The starting design was an antibody Fv modelled against dihydrolipoyl dehydrogenase from Verrucomicrobiota, with both variable domains resting on a surface made largely of loops and helices. All structures and binding effects described here were computed, and none should be taken as an experimental result.

Target sequence: MGVEKAGVKTDERGFVIVDDYGRTNVGNIYAVGDVTGRMQLAHYATSQGLTVAENACKLTLQRFETVVPSVIFTIPEAASVGLTETMAKAEGRDIQIAKFRFGGLGRAVAAAETMGFVKLITDPGTDQLLGAAVVGPHATELIAELTVAVRAEITAKELAGTIHAHPTFSEAWMEAAHAVHGLCVHAPPKKR

Starting design: VH: QVQLQQPGADLVRPGVSVKLSCKASGYDFTYYTLNWVKQRPGQGLEWIGMISPGEGKTRLSQKFKDKATLTVDKSSSTAYMQLSSPTSEDSAVYYCARESLIHKYFDYWGQGTLVTVSA VL: DIVLTQSPASLTVSLGQRATISCRASKSVERNGRNRLEWYQQKPGQPPKLLIYRASFLQSGIPARFSGSGSRTDFTLTINPVEADDVATYYCQQTYDAPLTFGGGTKLEIK

The two are predicted to dock like this:
Amino acid sequence: MGVEKAGVKTDERGFVIVDDYGRTNVGNIYAVGDVTGRMQLAHYATSQGLTVAENACKLTLQRFETVVPSVIFTIPEAASVGLTETMAKAEGRDIQIAKFRFGGLGRAVAAAETMGFVKLITDPGTDQLLGAAVVGPHATELIAELTVAVRAEITAKELAGTIHAHPTFSEAWMEAAHAVHGLCVHAPPKKR
Amino acid sequence: QVQLQQPGADLVRPGVSVKLSCKASGYDFTYYTLNWVKQRPGQGLEWIGMISPGEGKTRLSQKFKDKATLTVDKSSSTAYMQLSSPTSEDSAVYYCARESLIHKYFDYWGQGTLVTVSA
Amino acid sequence: DIVLTQSPASLTVSLGQRATISCRASKSVERNGRNRLEWYQQKPGQPPKLLIYRASFLQSGIPARFSGSGSRTDFTLTINPVEADDVATYYCQQTYDAPLTFGGGTKLEIK
């Protein structure tokens, strides 16, 4: 699993020790689902993972100097960076949201790893990426692209216009960015 | 709705430290950096510094490094600025302002506290 | 420290006319094609209110007669047409680098 190299504590059965919010003893690392031993049904792990990733992203926004992603070591993995949909809704902040499911992605289908989606949150005025979330295969690696993009104040238009290698899981970001502007290459545009 | 509540006035004797408060409501206090701004009567705005309520980290402008101390009380969602050794030069309105996420502009401001340092 | 110089210090215009306020930065506040420059309005006895962010983007709820332009070191706030409610002092602020400095202000008055 590799979590011990990050200093994360496990119990005698190898399950990651967490609190009721999925927090480990390492501040920016959360765990849910099978690795915790608390909830092992696939449906609950997916839902728990997304919830924990978005909550972890809120905690990382407590820092004023850097954009910091939060990662969740579940199957499927989850990760988040920047503003969450929940935070924006709570404040009445104007945002645009776009999602792209891995089931619409050739690489994911070919790898038989289609559970989950990516999500982008943008500012309607500037088109800047304010936040991102991913649940699915390689989510903890995939979030790095958006961590850079959010930190560099990249727009959804710039992301959509960035050539991604084909076929790759990272194409999901490009597709989600196209969906912000109603230009989706691999799936129908999101109805308003 | 987001609010930053500050006392309207504070009368201060020279040399006696004063602690100004800024109580936040309507949002999660720990998610947003708070900034402090000074405005002397009839003059412009001057940035004092900022604090991350979640980590308690601060950054002060060089001018205020030995004058201001920024703290928070997370349990009451209140930020504080302490002015040490006040002089007449410290007589001003002091604002707290919330920094927007990502863009860092000040989206919500308190009404300000008028500090008067008596001679 | 990035110094912001506003001009004029005071401006008197007639109702319905155009007001133009300048802000000049001592170094570029541009990063990745976006200028970290904001405009605030402050009425007497009130805290500042955000009008424009990133030099040219109108904050939600602000009338379209306010606009911002410029890049790198030279920025302009334009009010057109000027209305009686616009009597205030206007400040630019840079959010490029700490300390987050403000311009000296421009007081707008109506003839």

Residues are numbered sequentially along each chain, not by an antibody scheme. Heavy-chain CDR-H1 and CDR-H2 gathered around target F64, heavy-chain Y32 and R98 held target E91, and CDR-H3 reached across to target D123 and L130. The light chain lay over target G125 and T126 and met target E153 with a cluster of arginines.

The first variant, heavy-chain K104M, ranked lower than the start. This CDR-H3 lysine had only grazed target F64, and with methionine no reliable pose emerged, so the contacts did not explain the loss.

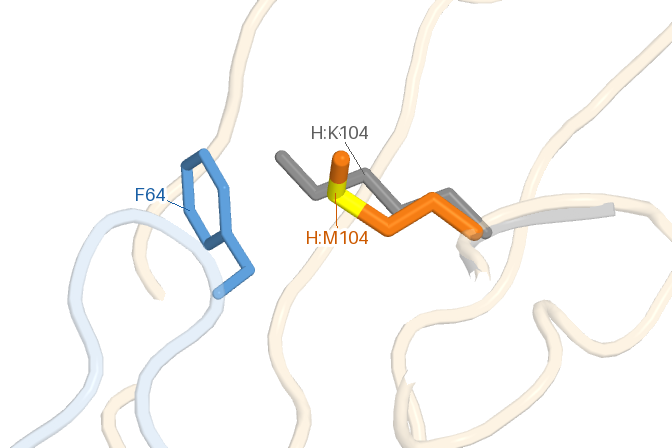
Heavy-chain K104M laid onto the earlier pose near target F64, with the old side chain gray, the new one orange and the target blue. These views use one predicted model apiece and draw its polar contacts as dashes; some don't hold up in repeat predictions, and the text doesn't count them.

Heavy-chain S52K + light-chain N32Y + light-chain F57W gave a large predicted loss. The serine had hydrogen-bonded to the backbone of target Q62 and touched F64, the asparagine had bonded to the backbone of target A152, and the phenylalanine had covered target G125 and T126. Every replacement added bulk, so crowding was plausible, but the variant could not be placed with confidence and no single change could be blamed.

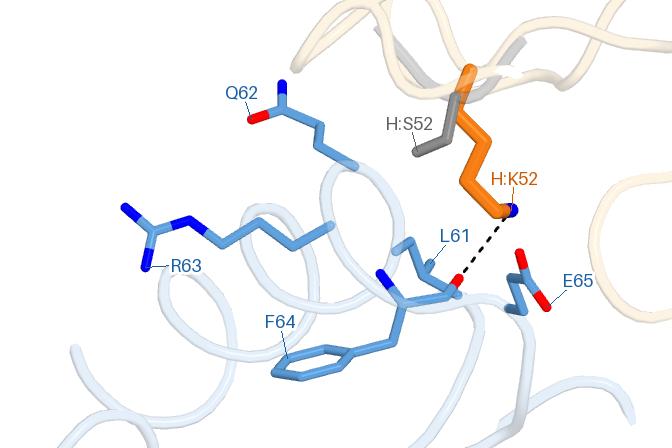
Heavy-chain S52K beside target residues L61 through E65.

With heavy-chain Y31D + heavy-chain L101Q + light-chain R34Y, predicted affinity was far lower. The tyrosine had leaned on target K58 and M87, the leucine on target L61 and M87, and the arginine had engaged target E153 and formed a salt bridge with E158. No dependable pose remained. Giving up nonpolar packing and a charge pair together may have been too costly.

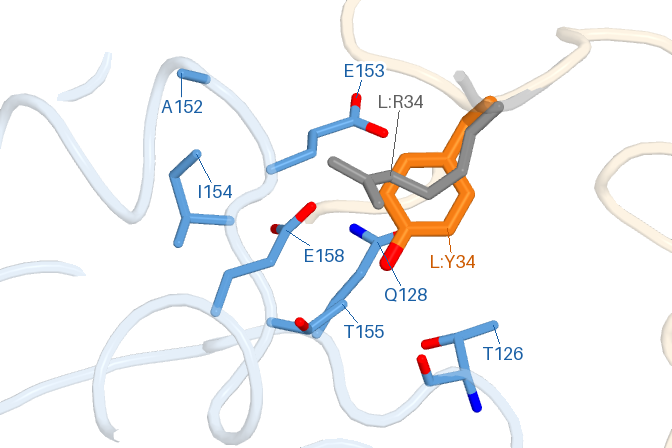
Light-chain R34Y laid onto the earlier pose near target T126, E153 and E158.

Light-chain Y53S, a framework replacement, was predicted to destabilize the complex greatly. The tyrosine had hydrogen-bonded to target D123 while lying against T126. Serine keeps a hydroxyl but has neither the reach nor the ring, which probably mattered, although the variant's own placement was uncertain.

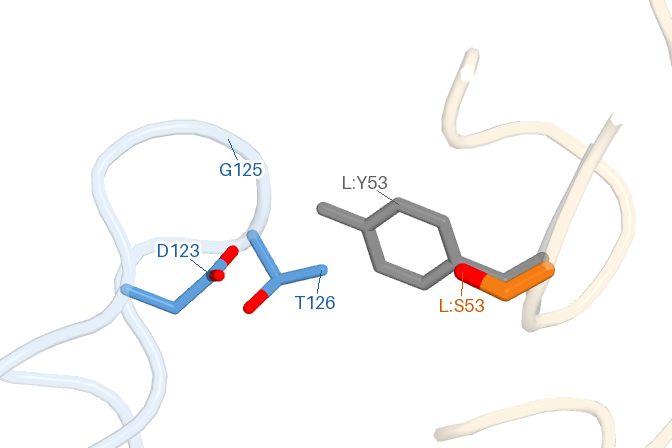
Light-chain Y53S laid onto the earlier pose beside target D123, G125 and T126.

Heavy-chain Y31D + heavy-chain E55N + light-chain N32G ranked far lower, leaving the start as the working design. The replacements removed the ring against target K58 and M87, the charge paired with target R63, and the amide bonded to target A152. Any of these could have contributed, and there was no trustworthy pose to help separate them.

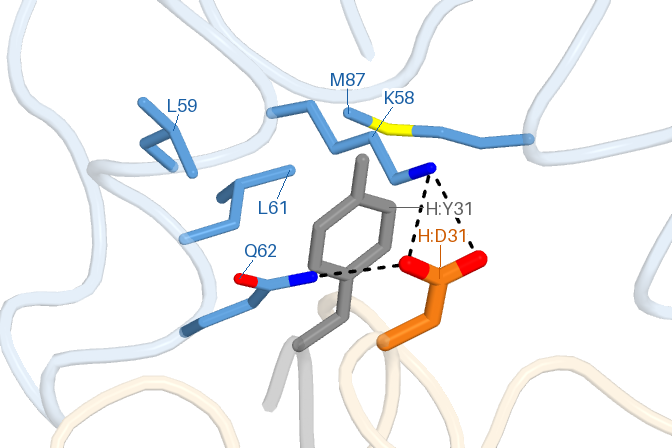
Heavy-chain Y31D with target K58, L61, Q62 and M87.

Heavy-chain K57E produced a predicted gain and became the working design. This CDR-H2 position lay against target F64 both before and after. Elsewhere, heavy-chain V2 met target E91, heavy-chain D28 took over from Y31 against target K58, and heavy-chain Y31 bonded to the backbone of target G82, while heavy-chain T30 and Y32 lost some packing. A negative charge may have suited the neighbourhood of target R63, though the new glutamate formed no salt bridge.

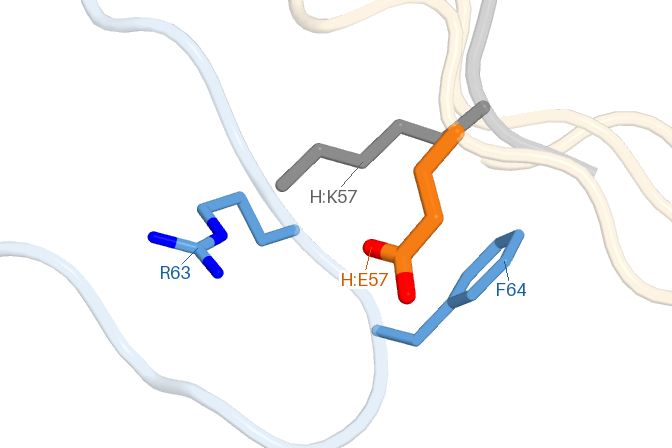
Heavy-chain K57E next to target R63 and F64.

On that background, light-chain A98L gave higher predicted affinity and was carried forward. The CDR-L3 alanine had made no consistent contact, whereas leucine reached target L61 and R63, and the pose shifted. Heavy-chain R59 now bonded to the backbone of target Q62 and heavy-chain E99 formed a salt bridge with target R63, although the positive heavy-chain K104 also came close to that arginine. The recently gained contacts with target K58 and G82 disappeared. Leucine probably helped by offering a nonpolar surface to the target's leucine and to the aliphatic stem of its arginine.

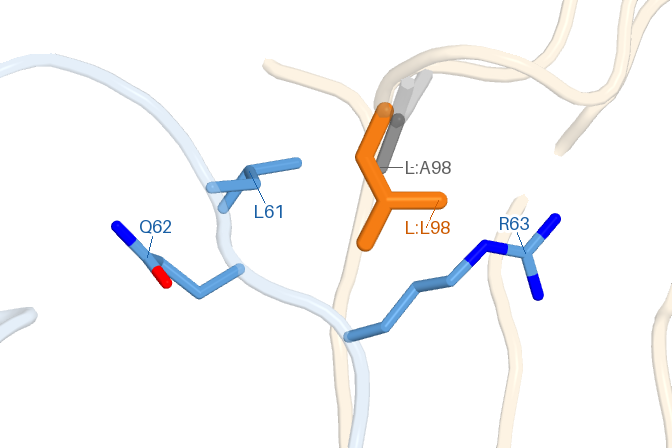
Light-chain A98L with target L61, Q62 and R63, the old binder laid onto the new pose.

A large predicted loss followed heavy-chain Y31W + heavy-chain T58I + light-chain L98F. In the working design, the tyrosine had rested on target M87, the threonine had only brushed target F64, and the leucine had fitted against target L61 and R63. The larger side chains may have been hard to accommodate, but without a convincing pose the cause stayed unresolved.

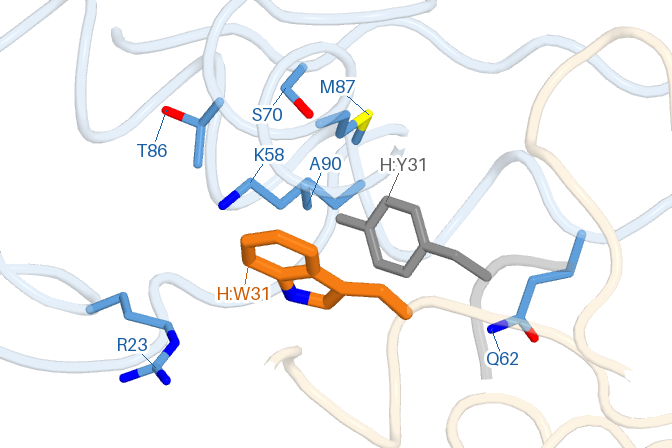
Heavy-chain Y31W with target residues including K58, T86, M87 and A90.

Heavy-chain Y31S left predicted affinity about the same and was not kept. Serine scarcely reached target M87, where the tyrosine had packed, but heavy-chain L101 picked up contact with that methionine. The ring therefore seemed dispensable in this pose, perhaps because the leucine compensated.

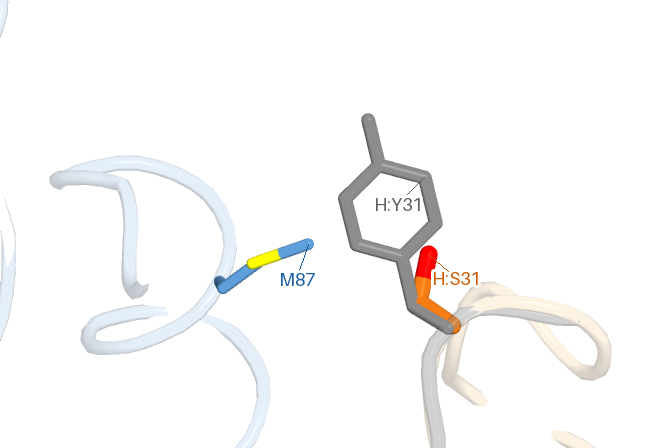
Heavy-chain Y31S beside target M87, the old binder laid onto the new pose.

Heavy-chain L101S ranked far lower than the working design. The CDR-H3 leucine had packed against target L83. Serine kept the backbone hydrogen bond to target R93 and added bonds to target E91, but the packing was gone, as were the salt bridge from heavy-chain R98 to target E91 and the contact of heavy-chain Y31 with target M87. New hydrogen bonds apparently could not repay those losses, as is common when polar groups must first give up water.

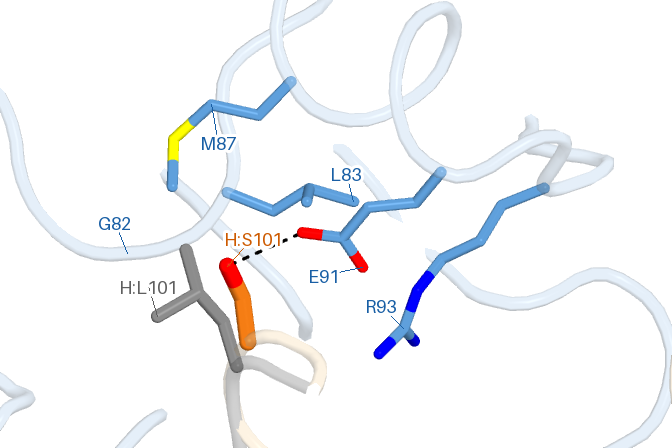
Heavy-chain L101S among target L83, M87, E91 and R93.

For heavy-chain D28F, the ranking was essentially unchanged, and the working design stayed as it was. The CDR-H1 aspartate had no persistent partner, while phenylalanine lay on target T86 and M87, and heavy-chain Y32 regained packing against target E91. The contacts alone did not show why this extra coverage brought no predicted benefit.

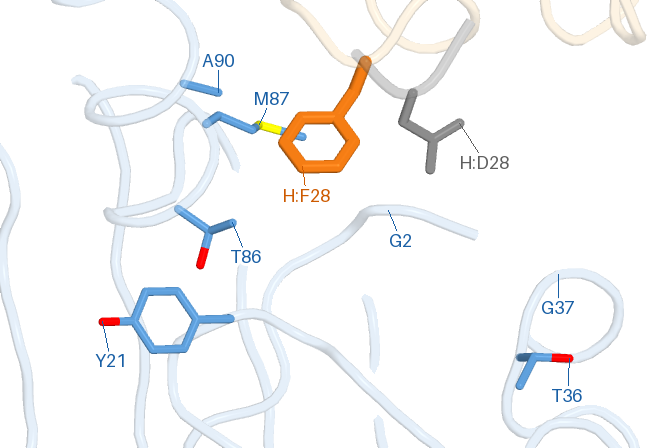
Heavy-chain D28F with target residues including T86, M87 and A90.

Heavy-chain Y32W + light-chain T95N + light-chain L98Y brought no clear predicted gain or loss and was set aside. Tryptophan preserved the hydrogen bond to target E91 and spread over target M87, A90 and E91. Light-chain position 95 lost its backbone bond to target R63, and light-chain position 98 traded target L61 and R63 for F64. Because the pose was different, this looked like an alternative arrangement of similar merit and said little about each replacement alone.

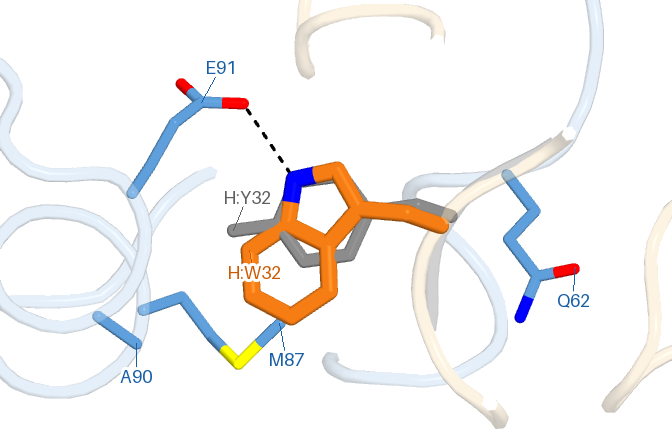
Heavy-chain Y32W near target M87, A90 and E91, the old binder laid onto the new pose.

Heavy-chain H103L + heavy-chain K104E + light-chain F57Y was predicted to stabilize the complex greatly, and all three entered the working design. The lysine had hydrogen-bonded to target T66 but sat against the like-charged target R63, and glutamate turned that encounter into a salt bridge. Leucine gave up the histidine's hydrogen bonds to target T126 and Q128, stayed against target D123 and reached the nonpolar L130. Tyrosine covered target G125 and T126 as phenylalanine had. Nearby, light-chain N32 gained a hydrogen bond to target E153, and light-chain R34 settled against target T126. The charge reversal was the most obvious explanation, but its share was never isolated.

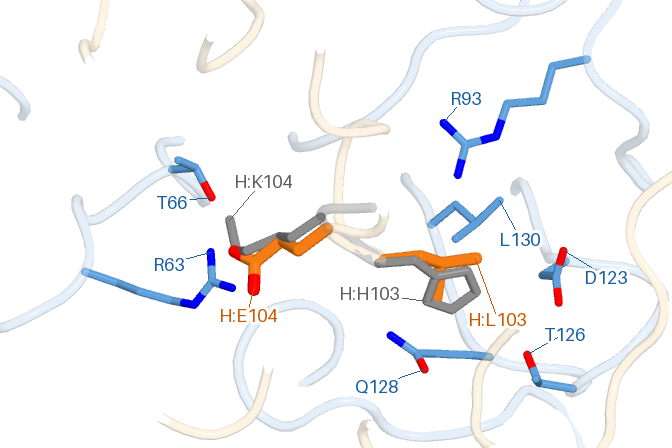
Heavy-chain H103L + heavy-chain K104E with target R63, T66, D123, T126, Q128 and L130.

Light-chain L98W made predicted affinity far lower. Leucine had lain along target L61, Q62 and R63, whereas tryptophan moved onto target F64. The pose shifted, and heavy-chain T33, M50 and S52 all lost their packing on that phenylalanine, suggesting that the large indole competed with the heavy chain for the same ring.

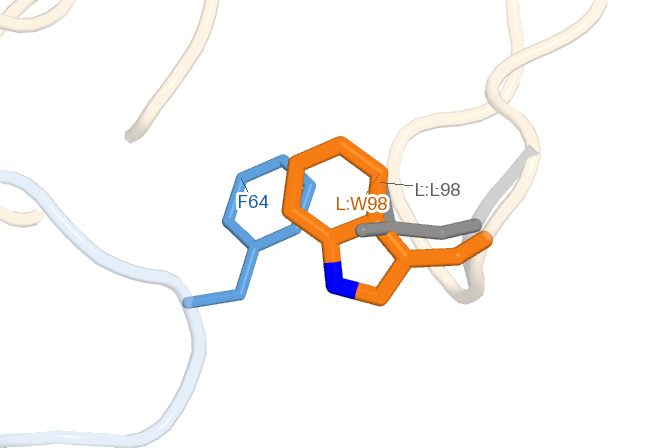
Light-chain L98W at target F64, the old binder laid onto the new pose.

The best design overall carried heavy-chain K57E + H103L + K104E and light-chain F57Y + A98L. It ranked far higher than the start, and its interface was modelled with confidence.

Final design: VH: QVQLQQPGADLVRPGVSVKLSCKASGYDFTYYTLNWVKQRPGQGLEWIGMISPGEGETRLSQKFKDKATLTVDKSSSTAYMQLSSPTSEDSAVYYCARESLILEYFDYWGQGTLVTVSA VL: DIVLTQSPASLTVSLGQRATISCRASKSVERNGRNRLEWYQQKPGQPPKLLIYRASYLQSGIPARFSGSGSRTDFTLTINPVEADDVATYYCQQTYDLPLTFGGGTKLEIK

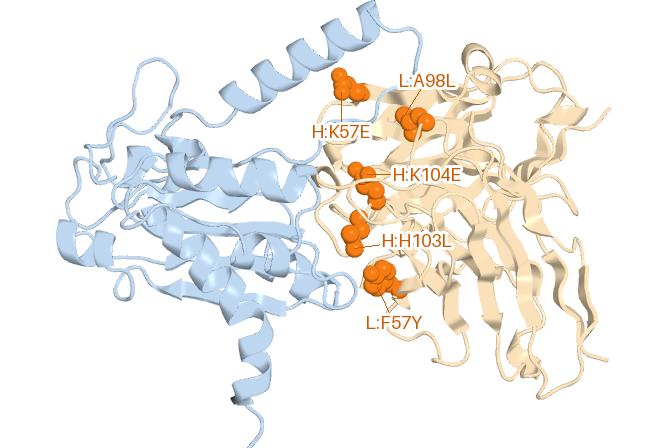
The whole final complex, with the target pale blue, the binder pale orange and the side chains that differ from the start as orange spheres.

Taken together, the predictions favored a binder built around target R63 and F64. The arginine was best met by acidic side chains at heavy-chain 99 and 104, with leucine alongside at light-chain 98, while the phenylalanine was enclosed by heavy-chain T33, M50, S52, E57 and R59. Nonpolar residues at heavy-chain 101 to 103 suited target L83, M87, L130 and V150, and heavy-chain Y32 and R98 supplied polar partners for target E91. On the light chain, the favored arrangement kept Y53 against target D123, an aromatic ring at position 57 over target G125 and T126, and N32, R34, R36 and R54 around target E153.

The predictions argued against serine at heavy-chain 101 or light-chain 53, methionine at heavy-chain 104, tryptophan at light-chain 98 and, more tentatively, heavy-chain lysines near target R63. Removing the ring at heavy-chain 31 or adding one at heavy-chain 28 made little difference to predicted affinity.